# Designing a Nanobody Against Photosystem I Subunit IV

## The starting design and how it sits

The starting design was a nanobody, a single-domain antibody that grips its target with three variable loops (CDR1, CDR2 and CDR3) and sometimes with the framework between them. Its target was photosystem I reaction center subunit IV, a small protein of the photosynthetic machinery. Every structure and every binding outcome below was computed; nothing was measured in a laboratory.

Target sequence: MSEQDNFIEKGSKVKILRSESYWYQDSGTVLKVESDSNCIYPVLVRFDKVNYAGVNTNSFSKQELSFIS

Starting nanobody: QVQLVETGGGLVQAGGSLRLSCVASGGTSSIVSVGWFRQAPGKERDFVAGIIWSDGKAYYQDSVKGRFTISRDNAKNTVYLQMNSLKPEDTAVYYCKADVRIPGNPYGIYEVWGRGTLVTVSS

Predicted structure:
Amino acid sequence: MSEQDNFIEKGSKVKILRSESYWYQDSGTVLKVESDSNCIYPVLVRFDKVNYAGVNTNSFSKQELSFIS
Amino acid sequence: QVQLVETGGGLVQAGGSLRLSCVASGGTSSIVSVGWFRQAPGKERDFVAGIIWSDGKAYYQDSVKGRFTISRDNAKNTVYLQMNSLKPEDTAVYYCKADVRIPGNPYGIYEVWGRGTLVTVSS
């Protein structure tokens, strides 16, 4: 875990580090961080662009994200 | 959990055809969409074609329009990629990917990938 995980909250801008993700190295805005400790992908991220299916959100773990601002 | 397995890859001459299959299992009612992606050596994984699970609407990268067709068979939980008029630049490992709803989270979506199938197009 990095120190950047401490800044990831609703409204944070983040970069996607999941190398197999469609969104890899794109940036997005955190919409919600699930409080349930059993949720493996608690960070919901919204992107400005949509993917091929019109989807503009995806869920990640904090380890898969890099805080930008 | 949703699992995806691709089959149908192989060696084919330029101008030939192949049909790839992506068989989905486990929790398939949670699938929002399925797409095919490809990765050539030394390159990033690129979108090829996708299909929306709810209405069957298909989308294609410009370079494959008119040559590739994505379709699905709901009874078999299988998505197909029919690849016609193949070119050497279509050589890549082809992956299927599903966007899947997280149980109990109406806005949560995660990505599931298959292991890929190699397509080699010789000139």
């Amino acid at each position: 875990m990095s120190e950047q995980d401490n800044f990831i909250e609703k409204g944070s801008k983040v970069k996607i580090l999941r190398s197999e993700s469609y969104w890899y190295q794109d940036s997005g805005t955190v919409l919600k961080v699930e409080s349930d400790s059993n949720c493996i992908y608690p960070v919901l991220v919204r992107f400005d662009k949509v993917n091929y299916a019109g989807v503009n959100t995806n869920s990640f773990s904090k380890q898969e994200l890099s805080f930008i601002s | 959990q949703v699992q995806l397995v691709e089959t149908g890859g192989g060696l084919v001459q330029a101008g030939g055809s192949l049909r790839l299959s992506c068989v989905a299992s486990g929790g398939t009612s949670s699938i929002v969409s399925v797409g095919w992606f490809r990765q050539a050596p030394g390159k990033e994984r690129d979108f090829v074609a996708g299909i929306i699970w709810s209405d069957g609407k298909a989308y294609y990268q410009d370079s494959v329009k008119g040559r590739f067709t994505i379709s699905r068979d709901n009874a078999k939980n299988t998505v197909y990629l029919q690849m016609n008029s193949l070119k050497p630049e279509d050589t890549a490992v082809y992956y299927c990917k599903a966007d899947v709803r997280i149980p109990g989270n109406p806005y949560g979506i995660y990505e599931v990938w298959g292991r890929g199938t190699l397509v080699t197009v010789s000139s």

Residues are numbered sequentially along each chain, not by an antibody scheme. In the starting model, the target's Y52 was a hub: binder residues F37 and F47 (framework) and Y59 (CDR2) packed against it, and the backbone of G35 (CDR1) hydrogen-bonded to it. I52 (CDR2) packed on target A53. CDR3 did the rest. D99 hydrogen-bonded to target N51, N105 to E34, and I109 packed on V55 and N58 while its backbone paired with S59. Y110 packed on Y41, and E111 formed a salt bridge with R18. Framework W113 lay against E20.

Each round below tested one or more substitutions on the parent sequence, meaning the best design so far.

## Round 1: S33→R, I52→T, D99→T

These substitutions fell in CDR1, CDR2 and CDR3 respectively. The triple variant vs. the parent sequence: predicted to be much weaker, so the parent was kept. S33 had only grazed target Y52 and A53, I52 had packed on A53, and D99 had hydrogen-bonded to N51. The model found no dependable placement for the variant. Trading I52 for a smaller, more polar threonine probably gave up nonpolar contact, but the three changes cannot be separated.

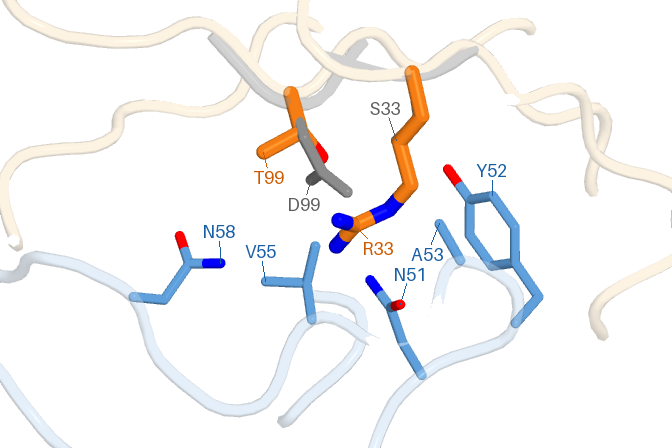
Close-up of S33→R and D99→T laid onto the earlier design's pose, with the old side chains gray, the new ones orange, and target residues N51, Y52, A53, V55 and N58 blue. Throughout, dashed lines are the polar contacts of just the one model drawn; the text follows the consensus of the predictions, so the two can differ.

## Round 2: G35→Q

This was a single change in CDR1. So, the G35→Q variant versus the parent sequence: the variant was predicted to bind far more weakly, and it was dropped. G35 had no side chain to place and offered its backbone to target Y52. With glutamine there, the predicted complex lost its definition. A likely reason is that a long, polar side chain fitted poorly beside the aromatic Y52.

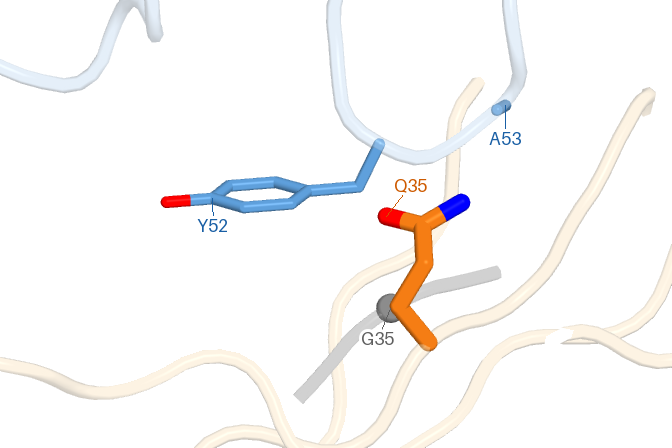
Close-up of G35→Q with target residues Y52 and A53.

## Round 3: G50→S

Position 50 lies in CDR2. As for G50→S, the binder ended up with worse predicted binding, though the drop was not among the largest, and the parent stood. The glycine had made only slight contact with target Y52, and the serine variant had no trustworthy pose. Serine adds a small polar group, which may have suited an aromatic neighbor poorly.

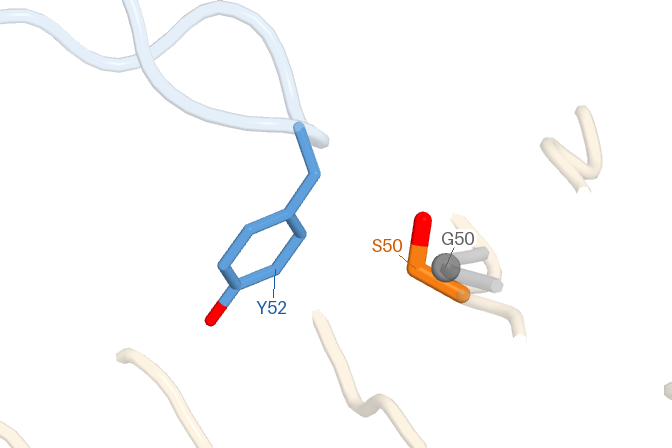
Close-up of G50→S with target residue Y52.

## Round 4: D99→N

Here a CDR3 aspartate became its uncharged near-twin. D99→N and predicted binding to the target: direction, sharply downward. The parent sequence carried on. D99 had hydrogen-bonded to target N51, and the asparagine variant gave no pose worth reading. The two side chains are almost the same size, so the lost negative charge is the likeliest cause.

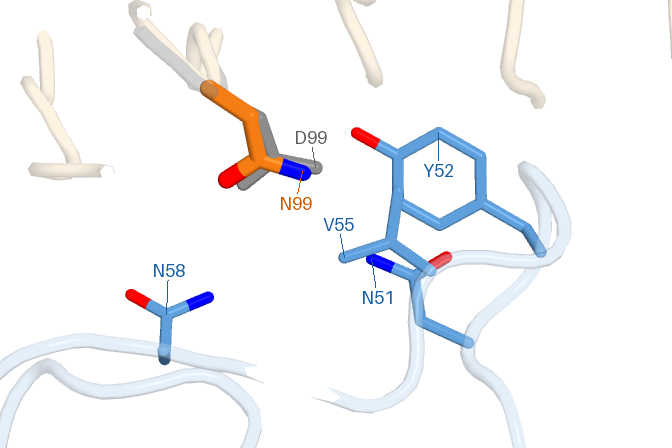
Close-up of D99→N laid onto the earlier design's pose, with target residues N51, Y52, V55 and N58.

## Round 5: I109→R

Position 109 sits late in CDR3. I109→R vs. the parent sequence: much weaker, by prediction, and not adopted. The isoleucine side chain had packed on target V55 and N58 while its backbone bonded to S59. None of this could be traced in the variant, whose placement was unreliable. A long, charged arginine was probably a poor substitute in a spot that had held a nonpolar side chain.

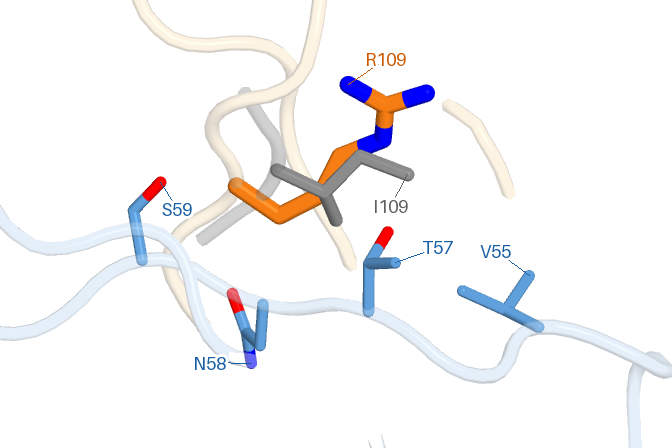
Close-up of I109→R with target residues V55, T57, N58 and S59.

## Round 6: G50→V, Y107→S, I109→T

One substitution was in CDR2 and two were in CDR3. So, the triple variant versus the parent sequence: the variant was predicted to bind tighter, and it became the new parent.

The whole pose shifted. V50 now packed on target Y52, where glycine had barely reached. S107 kept a faint touch on L44, and T109 made backbone hydrogen bonds to R18 and N58 in place of the old pairing with S59. Elsewhere, K97 and D99 both hydrogen-bonded to Y52, and I102 packed on Y41. In exchange, D99 let go of N51, and I52 and Y110 lost their packing. Valine's nonpolar surface plausibly suited Y52, but this round alone cannot divide the credit.

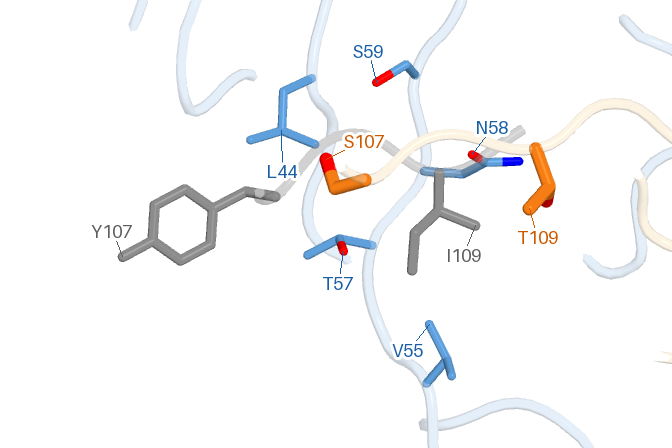
Close-up of I109→T and Y107→S with target residues L44, V55, T57, N58 and S59.

## Round 7: I52→R, I102→F, S107→V

This set changed one CDR2 residue and two in CDR3. As for the trio, the binder ended up with far worse predicted binding, and the parent was retained. I102 had packed on target Y41, while I52 and S107 had only brushed A53 and L44. The variant's pose was too uncertain to interpret. Arginine brought bulk and charge to a nonpolar position, a possible cause, though the changes came together.

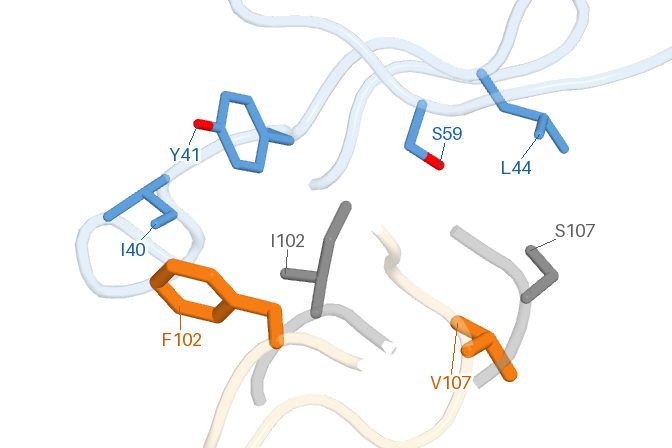
Close-up of I102→F and S107→V laid onto the earlier design's pose, with target residues I40, Y41, L44 and S59.

## Round 8: G108→H

This substitution put a ring where CDR3 had a bare glycine. G108→H and predicted binding: direction, strongly downward. The parent was unchanged. G108 had sat lightly against target N58 and S59, and with histidine the model no longer held a clear arrangement. Size is the likely problem, since glycine at a close contact leaves little room for a bulky side chain.

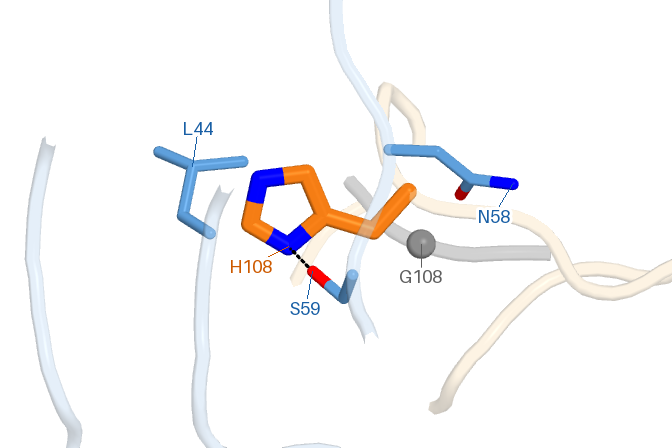
Close-up of G108→H with target residues L44, N58 and S59.

## Round 9: Y59→I

Position 59 is in CDR2. Y59→I vs. the parent sequence: predicted stronger, and carried forward as the new parent. After the earlier shift in pose, Y59 had been left with only a weak touch on target Y52. I59 packed on A53 instead. In CDR3, N105 now packed on Y41, P106 packed on E34, and the backbone of S107 bonded to S59. A compact nonpolar side chain probably matched the small, nonpolar A53 better than tyrosine did.

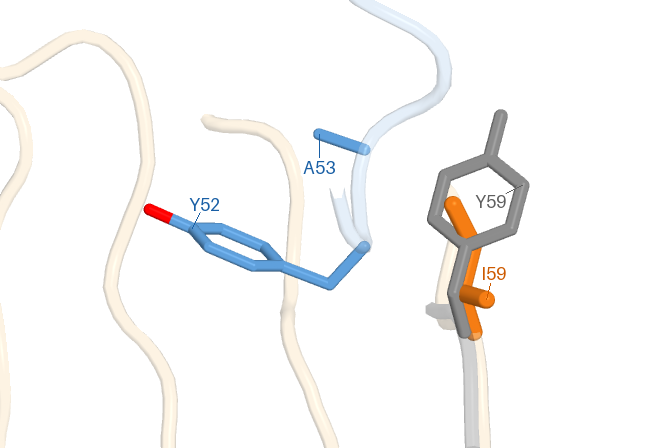
Close-up of Y59→I with target residues Y52 and A53.

## Round 10: S107→I

This was a single CDR3 change. So, the S107→I variant versus the parent sequence: the variant was predicted to bind much more weakly, and it was rejected. S107 had bonded to target S59 through both backbone and side chain. I107 packed on L44 instead, and both bonds vanished, as did N105's contacts with Y41 and P106's packing on E34. Isoleucine has no polar group to replace serine's hydroxyl, which probably explains part of the loss.

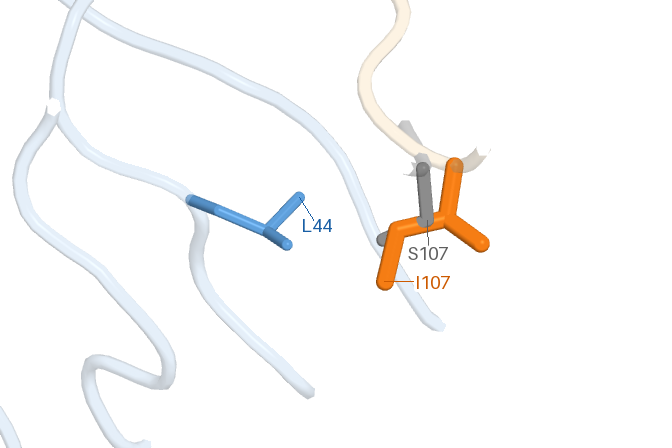
Close-up of S107→I, with the old binder laid onto the new pose, and target residue L44.

## Round 11: D99→E

The charge stayed, and the side chain grew slightly longer. As for D99→E, the binder ended up with far worse predicted binding, so the parent held. Yet E99 kept the hydrogen bond to target Y52 that D99 had made. The listed contacts do not explain the size of the drop; the extra length may matter, but that is a guess.

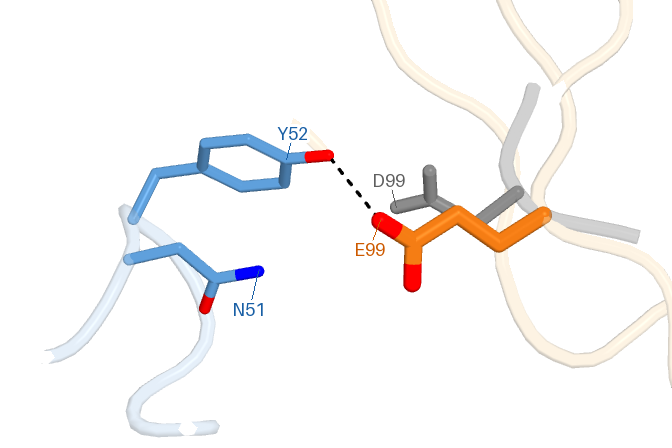
Close-up of D99→E with target residues N51 and Y52.

## Round 12: T109→I

This restored the starting design's residue in the newer pose. T109→I and predicted binding: direction, downward, though less steeply than in many rounds. The parent kept threonine. The backbone bonds to target R18 and N58 survived. F37 gained packing on Y22, and E111 gained contacts with S21, but N105 lost its packing on Y41, P106 its packing on E34, and S107 its side-chain bond to S59. The bulkier, nonpolar isoleucine may have disturbed its CDR3 neighbors.

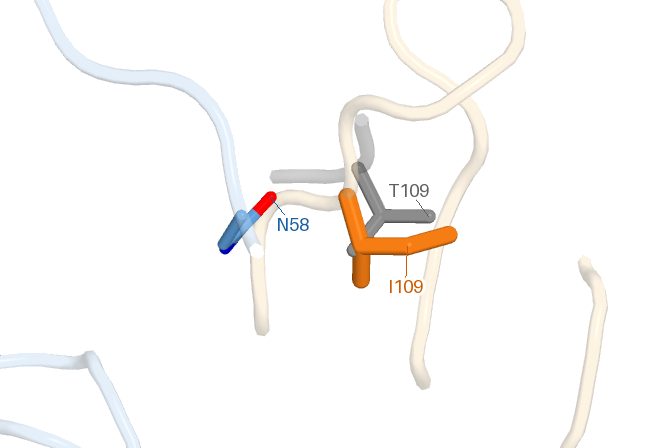
Close-up of T109→I with target residue N58.

## Round 13: V50→G

This too was a reversal, in CDR2. V50→G vs. the parent sequence: much weaker in the predictions, and not kept. V50 had packed on target Y52, and without its side chain the pose became unreliable. Because this change was made alone, it suggests that valine mattered in this context, most simply through its nonpolar contact with the tyrosine.

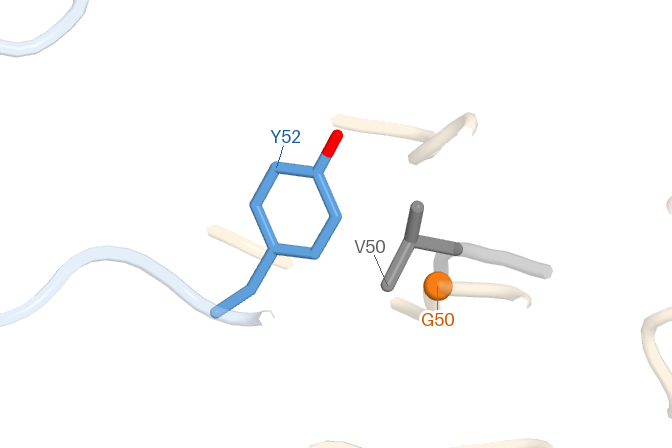
Close-up of V50→G with target residue Y52.

## Round 14: I59→Y, N105→L, T109→E

One CDR2 and two CDR3 residues changed. So, this variant versus the parent sequence: the variant was predicted to bind far more weakly, and the parent remained. I59 had packed on target A53, N105 had packed on Y41 and bonded to its backbone, and T109 had bonded through its own backbone to R18 and N58. No settled pose replaced them. Leucine cannot make N105's side-chain hydrogen bond, one plausible cost among three entangled changes.

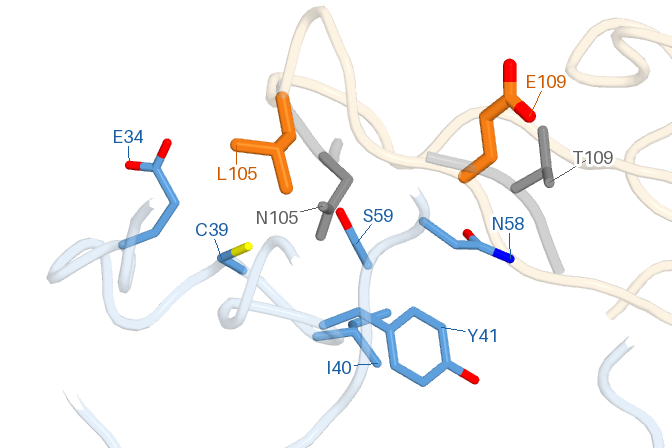
Close-up of N105→L and T109→E with target residues E34, C39, I40, Y41, N58 and S59.

## Round 15: D99→I

The CDR3 aspartate was tested again, this time as a nonpolar residue. As for D99→I, the binder ended up with far worse predicted binding, and the substitution was discarded. D99 had hydrogen-bonded to target Y52. Isoleucine's side chain can neither form such a bond nor carry charge, which fits the loss of a well-defined pose.

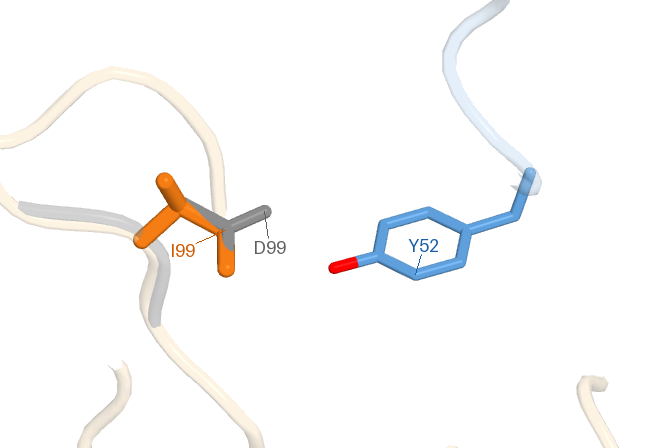
Close-up of D99→I laid onto the earlier design's pose, with target residue Y52.

## Round 16: I59→V, I102→F, S107→T

These were modest changes in CDR2 and CDR3. The set and predicted binding: direction, steeply downward. The parent was left as it was. V59 lost the packing on target A53, and F102 packed on Y41 and S59 rather than on I40 and Y41. T107 lost both of serine's bonds to S59. N105 and P106 also let go of Y41 and E34. Valine's smaller side chain may have reached A53 less well, but no single change can be blamed.

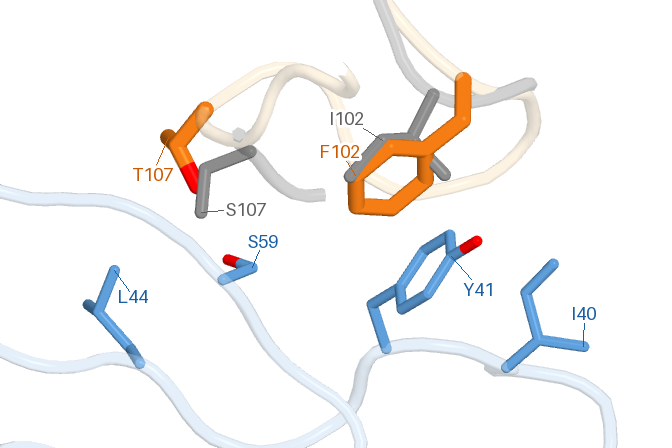
Close-up of I102→F and S107→T with target residues I40, Y41, L44 and S59.

## Round 17: G35→P

This change returned to CDR1. G35→P vs. the parent sequence: predicted stronger, and adopted as the new parent. G35 had lost any steady contact with the target by this stage; P35 packed on Y52. D99 added packing on Y52, F37 packed on Y22, and E111 hydrogen-bonded to S21 while losing its packing on E20. A compact, nonpolar proline probably suited the tyrosine's ring, unlike the longer, polar glutamine tried earlier.

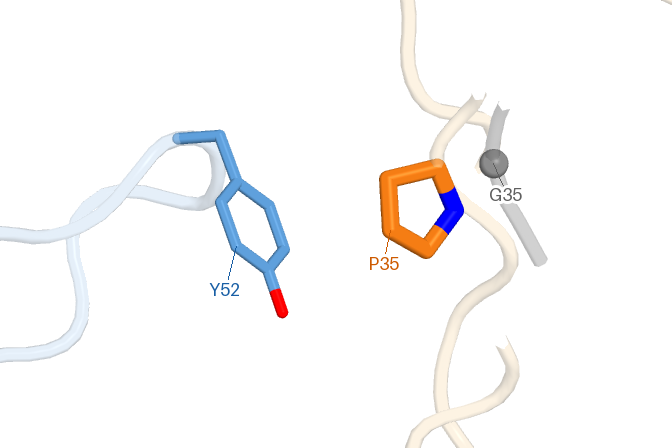
Close-up of G35→P with target residue Y52.

## Round 18: K97→E, N105→S, S107→T

All three positions lie in CDR3. So, the variant versus the parent sequence: the variant was predicted to bind more weakly, and the parent was kept. K97 lost its hydrogen bond to target Y52, N105 its contacts with Y41, and S107 its bonds to S59. F37 and P106 also lost their packing on Y22 and E34. Serine is shorter than asparagine, which may explain the lost reach to Y41, but the shares of the three changes are unknown.

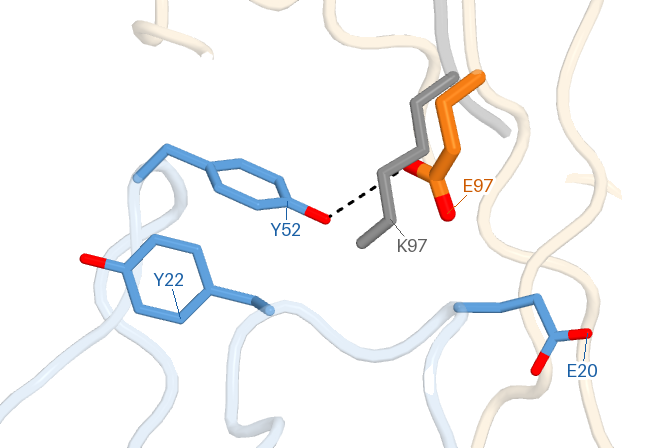
Close-up of K97→E with target residues E20, Y22 and Y52.

## The best design

The best design was the parent from round 17, with G35→P, G50→V, Y59→I, Y107→S and I109→T relative to the start. It was predicted to bind far better than the starting nanobody.

Best design: QVQLVETGGGLVQAGGSLRLSCVASGGTSSIVSVPWFRQAPGKERDFVAVIIWSDGKAIYQDSVKGRFTISRDNAKNTVYLQMNSLKPEDTAVYYCKADVRIPGNPSGTYEVWGRGTLVTVSS

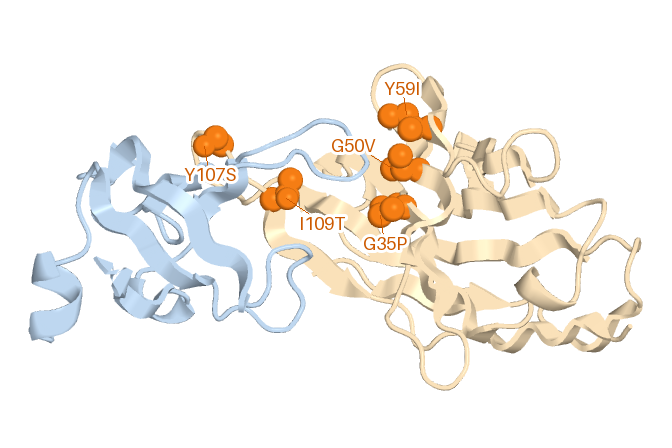
The whole final complex, with the target pale blue, the binder pale orange, and the side chains that differ from the start shown as orange spheres.

## What this target wants from a binder

The predictions favor a compact nonpolar surface around target Y52 and A53. Binder positions 35 and 50 did best with proline and valine, and glutamine at 35 or serine at 50 did worse. At 59, isoleucine improved on tyrosine. I52 also packs on A53; threonine and arginine there appeared only in losing combinations, so its importance is likely but not isolated.

Position 99 favors aspartate itself. Asparagine, glutamate and isoleucine each did far worse alone, so neither charge nor size seems sufficient by itself.

In the rest of CDR3, the predictions favor a small serine at 107, bonded to target S59. Isoleucine failed there alone, while valine and threonine failed in company. Threonine is preferred at 109 in the final pose: isoleucine was worse, arginine failed in the original pose, and glutamate failed only within a set. Glycine at 108 should probably stay small. N105 is worth keeping for its polar reach to Y41, and I102 for its packing on I40 and Y41, though neither was tested alone.

E111, which pairs its negative charge with target R18, and the aromatic residues F37, F47 and W113 were never changed. Their value is read from contacts only. Above all, the predictions advise against bulk or charge at the small and nonpolar contact positions, and against judging a substitution by one preserved hydrogen bond.